An arginine reaches out from a helix of the target, a bacterial toxin, offering both a positive charge and a long stem to pack against. Around it lie more arginines, exposed leucines and a stretch of strand.

Target sequence: MPLFTLTKRALEDLREIGRYTQGRWGREQRRTYLVQLDRCFRALAENPNQGERLDRVRPGYRKYPTGRHVIYYRTQSPGMIEIVRVLHERMDIETHL

Starting nanobody: QWQLVESGGGLVQAGGSLRLSCTASGRSISDYIMGWYRQTAGNEREWVASITIVDMTAYADSVKGRFTISRDNAKNTVYLQMNSLKPEDTAVYYCARLGVGGDSDYLRDYWGQGTPVTVSS

Co-folded model of the target and the binder:
Amino acid sequence: MPLFTLTKRALEDLREIGRYTQGRWGREQRRTYLVQLDRCFRALAENPNQGERLDRVRPGYRKYPTGRHVIYYRTQSPGMIEIVRVLHERMDIETHL
Amino acid sequence: QWQLVESGGGLVQAGGSLRLSCTASGRSISDYIMGWYRQTAGNEREWVASITIVDMTAYADSVKGRFTISRDNAKNTVYLQMNSLKPEDTAVYYCARLGVGGDSDYLRDYWGQGTPVTVSS
């Protein structure tokens, strides 16, 4: 069982991050940043309560900032989370989540 | 130059298993998101699963818990392990390399020719 899974939208968010990162800083920085996101997702899966609750906006969701992005996720089962979106820190959650 | 070749399809009874393979030639898959899609007659292609360049995975709800995507960069191959197959899984399965990269083709998706899977009841 994986510690986390991605929604289709989160996968597209990672593609866009990868496209931007590679265009700006090259392939190695793209890989490095995606590795950092993977490590963050694994840490959130092990300790899901580290993220801020979003019960007012999206019940059951949490957010966690990392780098220039904010990770939006929810618990699917004990020890497993679903990464719902990975949005730039300046994006409005109500229009993008 | 860039070729994706699927294999492993066939006829299987409901409840059975198949393992699909997709081997790329000409270029390495290690820097690309890879995916599996499927298509039934009269319908658009349906996303099934994807795997990122750092092996993060995503699955359609209809296959979660039954299908597993994986990759072996040394063999330049992506796999789809399909367990607990149902008649509604009957489709032509396509491997795709999804556009990510720093050259002109990073925005383009490339597709294999497809491998048919039939699940009989």

Every structure and binding outcome here is computed, not measured. Numbering runs sequentially along each chain, without an antibody scheme, and mutations always belong to the binder.

## Variant 1

Q: Binder Val54, in CDR2, rests against target Leu34. Is V54E likely to reinforce the interaction?

A: No, it is likely to undermine it severely. No reliable bound arrangement emerges, so new contacts are unknown. A carboxylate probably sits poorly beside the target's nonpolar Leu34 and acidic Asp38. The start remains the working design.

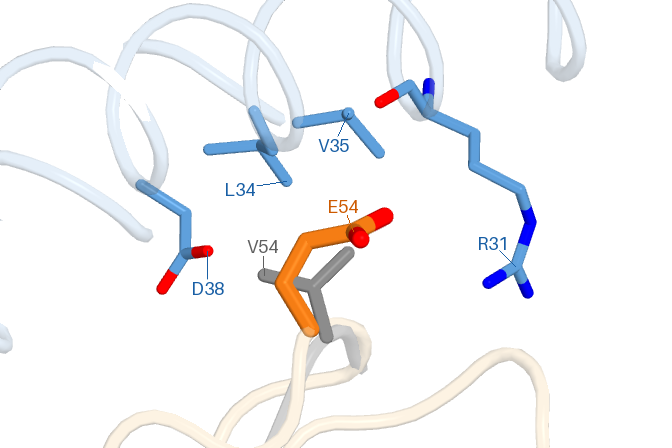
V54E laid onto the earlier pose, with the old side chain gray, the new one orange and target Arg31, Leu34, Val35 and Asp38 blue. In every panel, a dashed line is a polar contact in that particular model; some don't hold up in repeat predictions, and the text doesn't count them.

## Variant 2

Q: Binder Ile53, in CDR2, touches target Arg31 and Leu34, with a backbone hydrogen bond to Arg31. Could you tell me whether I53L improves affinity?

A: Yes, predicted affinity improves. Leucine gives up that bond and lies against target Arg30 and Leu34. Branching farther from the backbone may fit the helix better in this setting. I53L joins the working design.

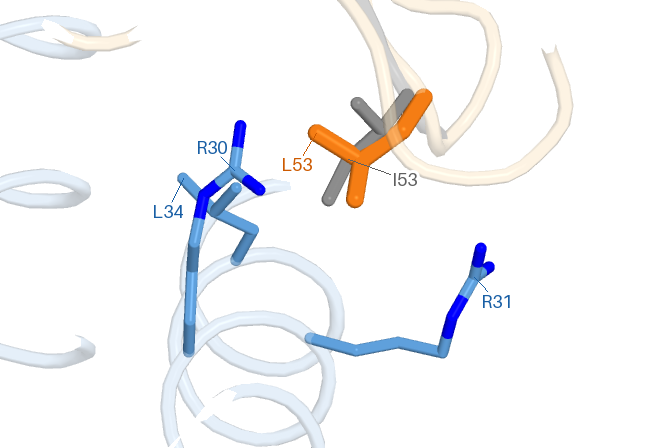
I53L beside target Arg30, Arg31 and Leu34.

## Variant 3

Q: Binder Ala58 (CDR2) contacts target Leu6 and Leu11, while binder Val100 (CDR3) meets target Arg19 and Arg30. Pick the word for binding with A58S+V100F: stronger or weaker?

A: Much weaker, as modelled. Serine keeps target Leu6 and hydrogen-bonds to its backbone, but loses Leu11. Phenylalanine adds target Arg15, Gly18 and a backbone bond to Arg19. A hydroxyl among leucines may be the cost, though neither mutation is isolated.

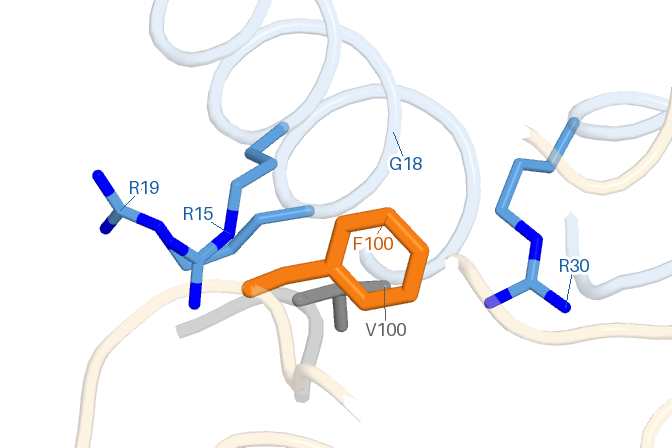
V100F beside target Arg15, Gly18, Arg19 and Arg30.

## Variant 4

Q: Binder Val54 leans on target Leu34, and binder Tyr106 (CDR3) has no lasting contact. May I ask whether V54A+Y106D is bad news for binding?

A: Yes, the prediction is very bad news. Alanine trades target Leu34 for Val35, Asp38 and a backbone bond to Arg42. The new aspartate pairs with target Arg27, while binder Ile33 leaves target Arg15. Lost packing may outweigh the salt bridge, but either mutation could be responsible.

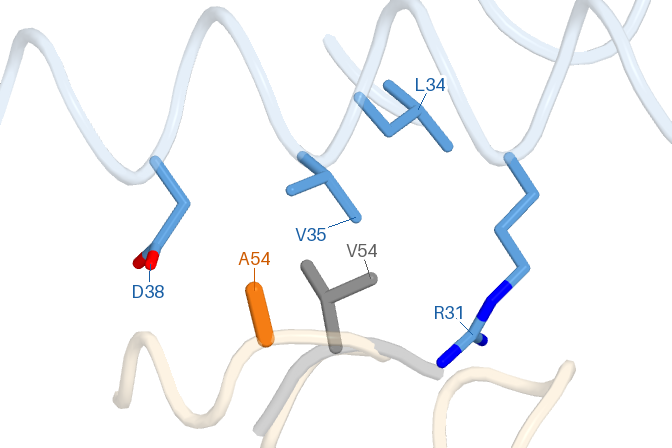
V54A near target Leu34, Val35 and Asp38.

## Variant 5

Q: Binder Leu53 and Val54 share target Leu34, and the leucine also reaches target Arg30. In which direction, if any, does L53I+V54I move binding?

A: Downward: predicted binding deteriorates. Binder Ile53 regains its backbone bond to target Arg31, and binder Ile54 adds target Val35 and Asp38. However, binder Thr57 loses its backbone bond to target Leu6, suggesting that the pair displaces CDR2.

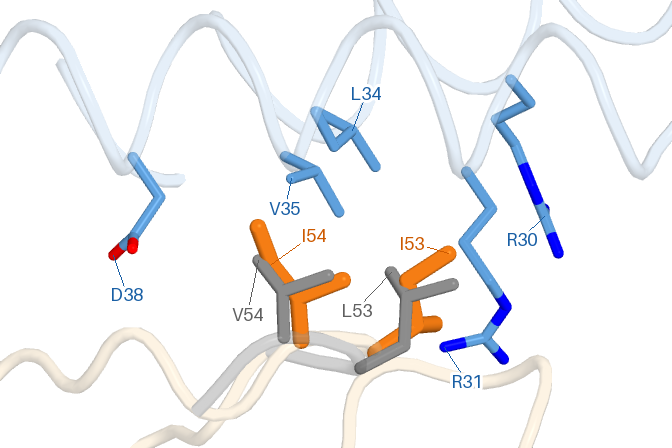
L53I+V54I beside target Arg30, Arg31, Leu34, Val35 and Asp38.

## Variant 6

Q: Binder Ser30 (CDR1) makes a backbone bond to target Arg31, and binder Val100 touches target Arg19 and Arg30. Is the interaction likely to be reinforced by S30E+V100W?

A: Yes, likely reinforced. Glutamate keeps the bond, while tryptophan adds target Arg15, Gly18 and a backbone bond to Arg19. A broad ring and a negative charge could each suit this arginine-rich surface. Both enter the working design.

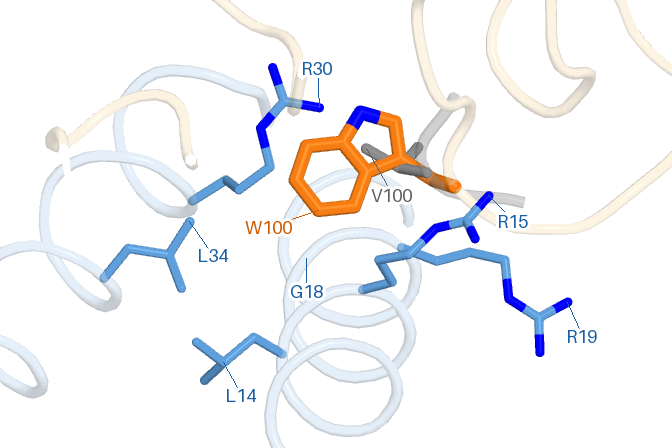
V100W among target Arg15, Gly18, Arg19 and Arg30.

## Variant 7

Q: Binder Thr52 (CDR2) grazes target Leu11 and Leu14, and binder Asp109 (CDR3) forms a salt bridge with target Arg15. Does T52S+D109E improve affinity?

A: No, predicted affinity drops sharply. Both mutations are chemically conservative, yet the complex is too uncertain to interpret, leaving no contacts to explain the drop.

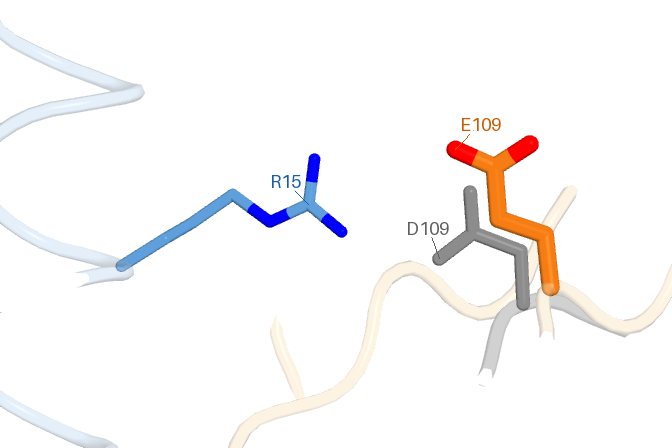
D109E laid onto the earlier pose beside target Arg15.

## Variant 8

Q: Binder Gly99, in CDR3, hydrogen-bonds through its backbone to target Arg15. Is binding with G99R stronger or weaker?

A: Stronger, by prediction. That bond persists, and binder Gly101 gains a backbone pairing with target Arg15, although binder Asp109 loses its salt bridge. Binder Met56 and Trp100 gain target Leu6 and Leu34, respectively. The benefit seems indirect, perhaps from a less flexible loop. G99R is carried forward.

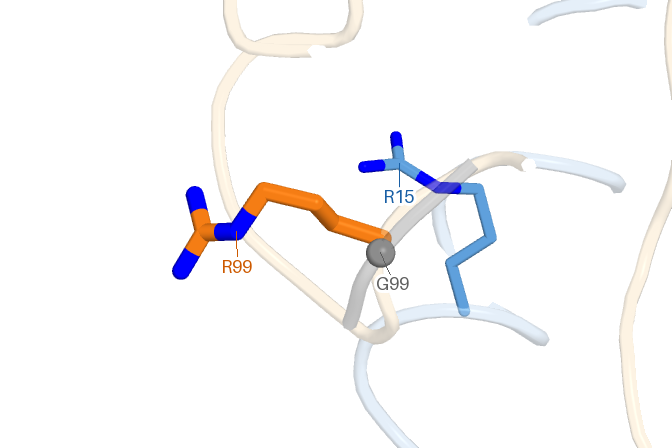
G99R beside target Arg15.

## Variant 9

Q: Binder Thr52 brushes target Leu6 and Leu11, and binder Ser104 (CDR3) just reaches target Arg15. Is T52V+S104T bad news for binding?

A: Yes, it is expected to be. Valine only skims target Leu11, and the new threonine finds no stable partner. Binder Glu30, Ile33 and Met56 lose contacts with target Arg31, Leu11 and Leu6, respectively. One or both mutations may alter how the loops sit.

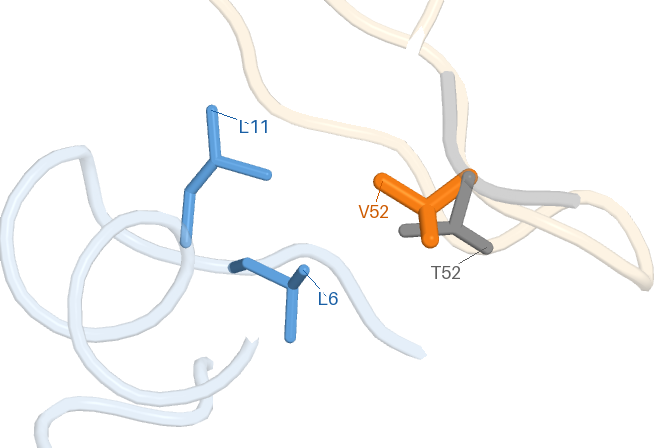
T52V near target Leu6 and Leu11.

## Variant 10

Q: Binder Asp103, in CDR3, has no persistent target contact. Indicate the direction of any change in binding with D103E.

A: No directional change is predicted. Glutamate keeps the charge and merely grazes target Arg15, apparently too lightly to matter. The working design retains aspartate.

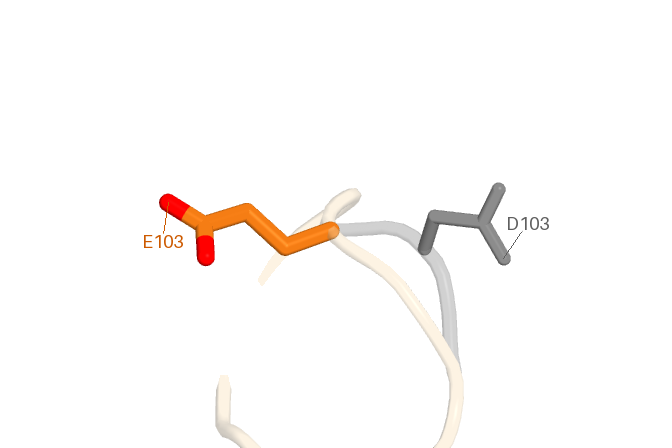
D103E, with no target residue close enough to draw.

## Variant 11

Q: Binder Thr52 makes only glancing contact with target Leu6 and Leu11. Is T52S alone likely to reinforce the interaction?

A: No, it is likely to undermine it badly. Serine holds no lasting contact, and binder Gly101 loses a hydrogen bond to target Arg15. Threonine's methyl and hydroxyl together may support the binder's shape, which would fit the declines in T52S+D109E and T52V+S104T too.

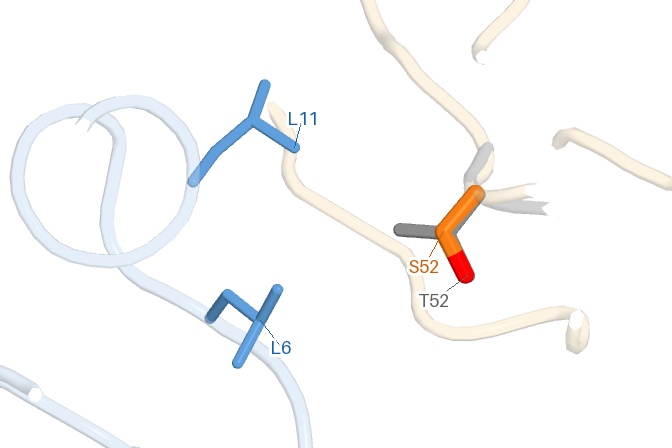
T52S near target Leu6 and Leu11.

## Variant 12

Q: Binder Gly101, in CDR3, holds target Arg15 through backbone hydrogen bonds. Could you say whether G101W improves affinity?

A: No, computed affinity drops. The new ring settles on target Arg19, binder Trp100 loses that contact, and the glycine's bonds disappear. Glycine probably permits a close backbone approach that a bulky residue prevents.

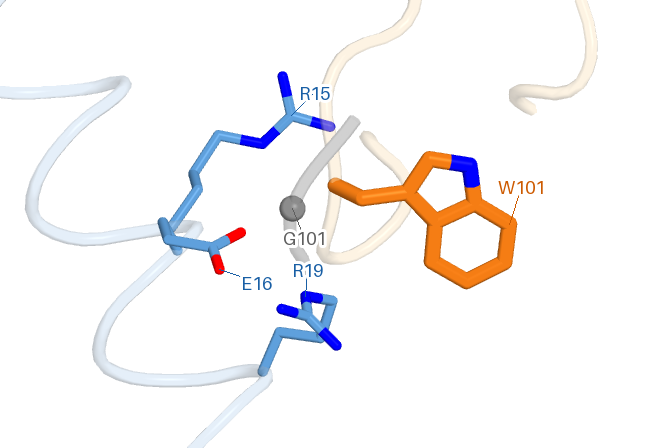
G101W beside target Arg15, Glu16 and Arg19.

## Variant 13

Q: Binder Leu53 now touches target Arg31 and Leu34, while binder Trp100 spans target Arg15, Gly18, Arg19, Arg30 and Leu34. Which describes binding with L53I+W100V: stronger or weaker?

A: Far weaker in the prediction, with no dependable placement on the target. Valine's branched side chain may suit the present CDR3 poorly, but this pair alone cannot assign the cause.

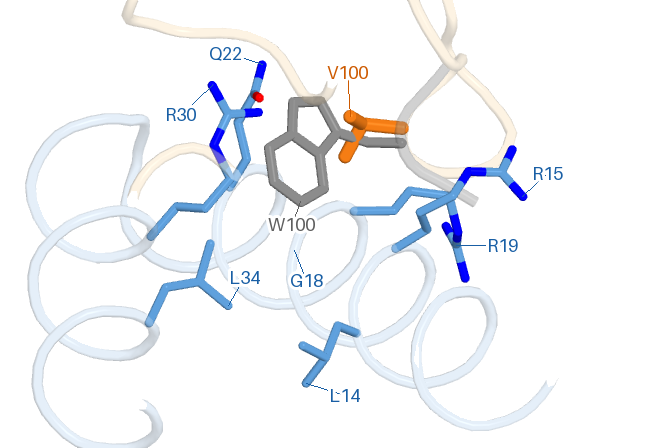
W100V laid onto the earlier pose near target Arg15, Gly18, Arg19, Arg30 and Leu34.

## Variant 14

Q: In the binder's CDR2, Asp55 lacks a regular target partner, and Thr57 pairs backbone to backbone with target Leu6. Is D55G+T57M bad news for binding?

A: No, it is predicted to be good news. Methionine keeps the pairing and reaches target Pro2, while binder Met56 gains target Leu34. Glycine makes no lasting contact but may ease the turn, so either mutation could contribute. The working design takes both.

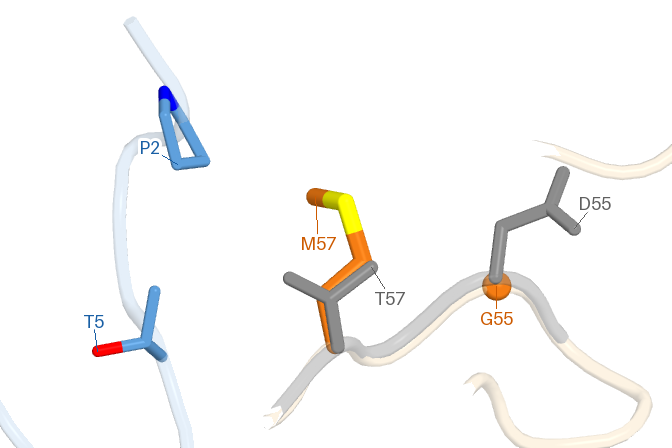
D55G+T57M with target Pro2 and Thr5.

## Variant 15

Q: Binder Leu53 still lies against target Arg31 and Leu34. Which way, if any, does L53I alone shift binding?

A: Neither way: modelled binding is about equal. Isoleucine keeps the same partners, and binder Met56 adds target Leu37. Leucine's earlier advantage apparently depends on its surroundings. It stays in the working design.

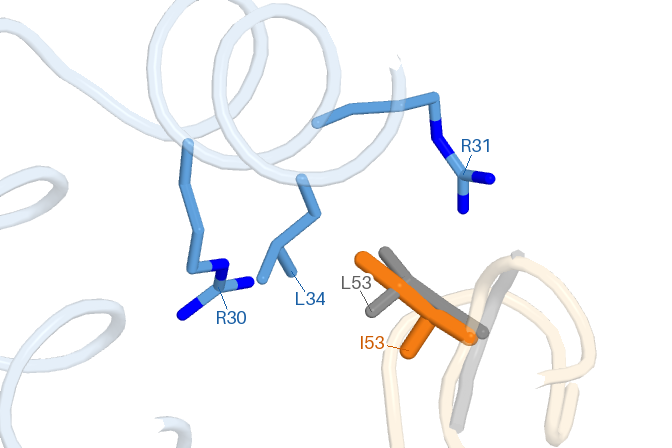
L53I beside target Arg30, Arg31 and Leu34.

## Variant 16

Q: Binder Trp100 covers target Arg15, Gly18, Arg19, Arg30 and Leu34. Is W100Q likely to reinforce the interaction?

A: No, it likely leaves it much as it is. Glutamine only brushes target Arg15, and some neighbouring contacts go too. However, binder Asp103 gains a hydrogen bond to target Gln22 and a salt bridge with target Arg27, which may compensate. Tryptophan is retained.

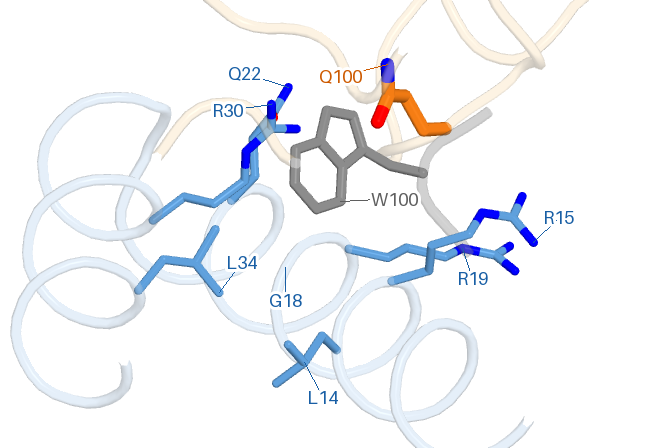
W100Q near target Arg15, Gly18, Arg19, Gln22 and Arg30.

## What the predictions favor

The best design is variant 14, carrying S30E+I53L+D55G+T57M+G99R+V100W. It is predicted to bind far better than the start, through a confidently modelled interface.

Final sequence: QWQLVESGGGLVQAGGSLRLSCTASGRSIEDYIMGWYRQTAGNEREWVASITLVGMMAYADSVKGRFTISRDNAKNTVYLQMNSLKPEDTAVYYCARLRWGGDSDYLRDYWGQGTPVTVSS

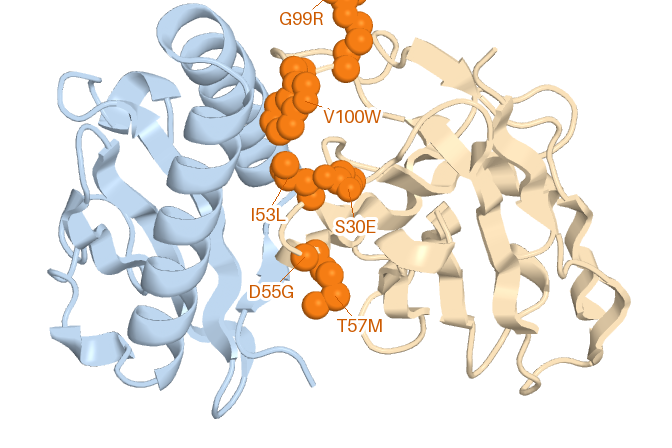
The final complex, with the target pale blue, the binder pale orange and side chains that differ from the start as orange spheres.

The predictions favor a nonpolar CDR2. Binder Leu53 (or isoleucine, in the final setting) and Val54 cover target Leu34, while binder Met56 reaches target Phe4, Leu14 and Phe41. Binder Met57 pairs with the backbone of target Leu6, and the binder's small Ala58 sits against target Leu6 and Leu11.

The target's arginines call for backbone hydrogen bonds as well as charge. Binder Arg99 and Gly101 hold target Arg15, while binder Glu30 and Asp31 engage target Arg31 by backbone bond and salt bridge, respectively. Binder position 100 accepts broadly packing tryptophan, or glutamine with polar contacts nearby. In the binder's framework, Trp47 meets target Lys8, and Lys64 pairs with target Glu82, though neither is varied.

In the binder, the predictions argue against negative charge at 54, bulk at 101 and trimming Thr52 to serine. Less certainly, because the evidence comes from paired mutations, they also disfavor resizing Val54 or making Ala58 polar.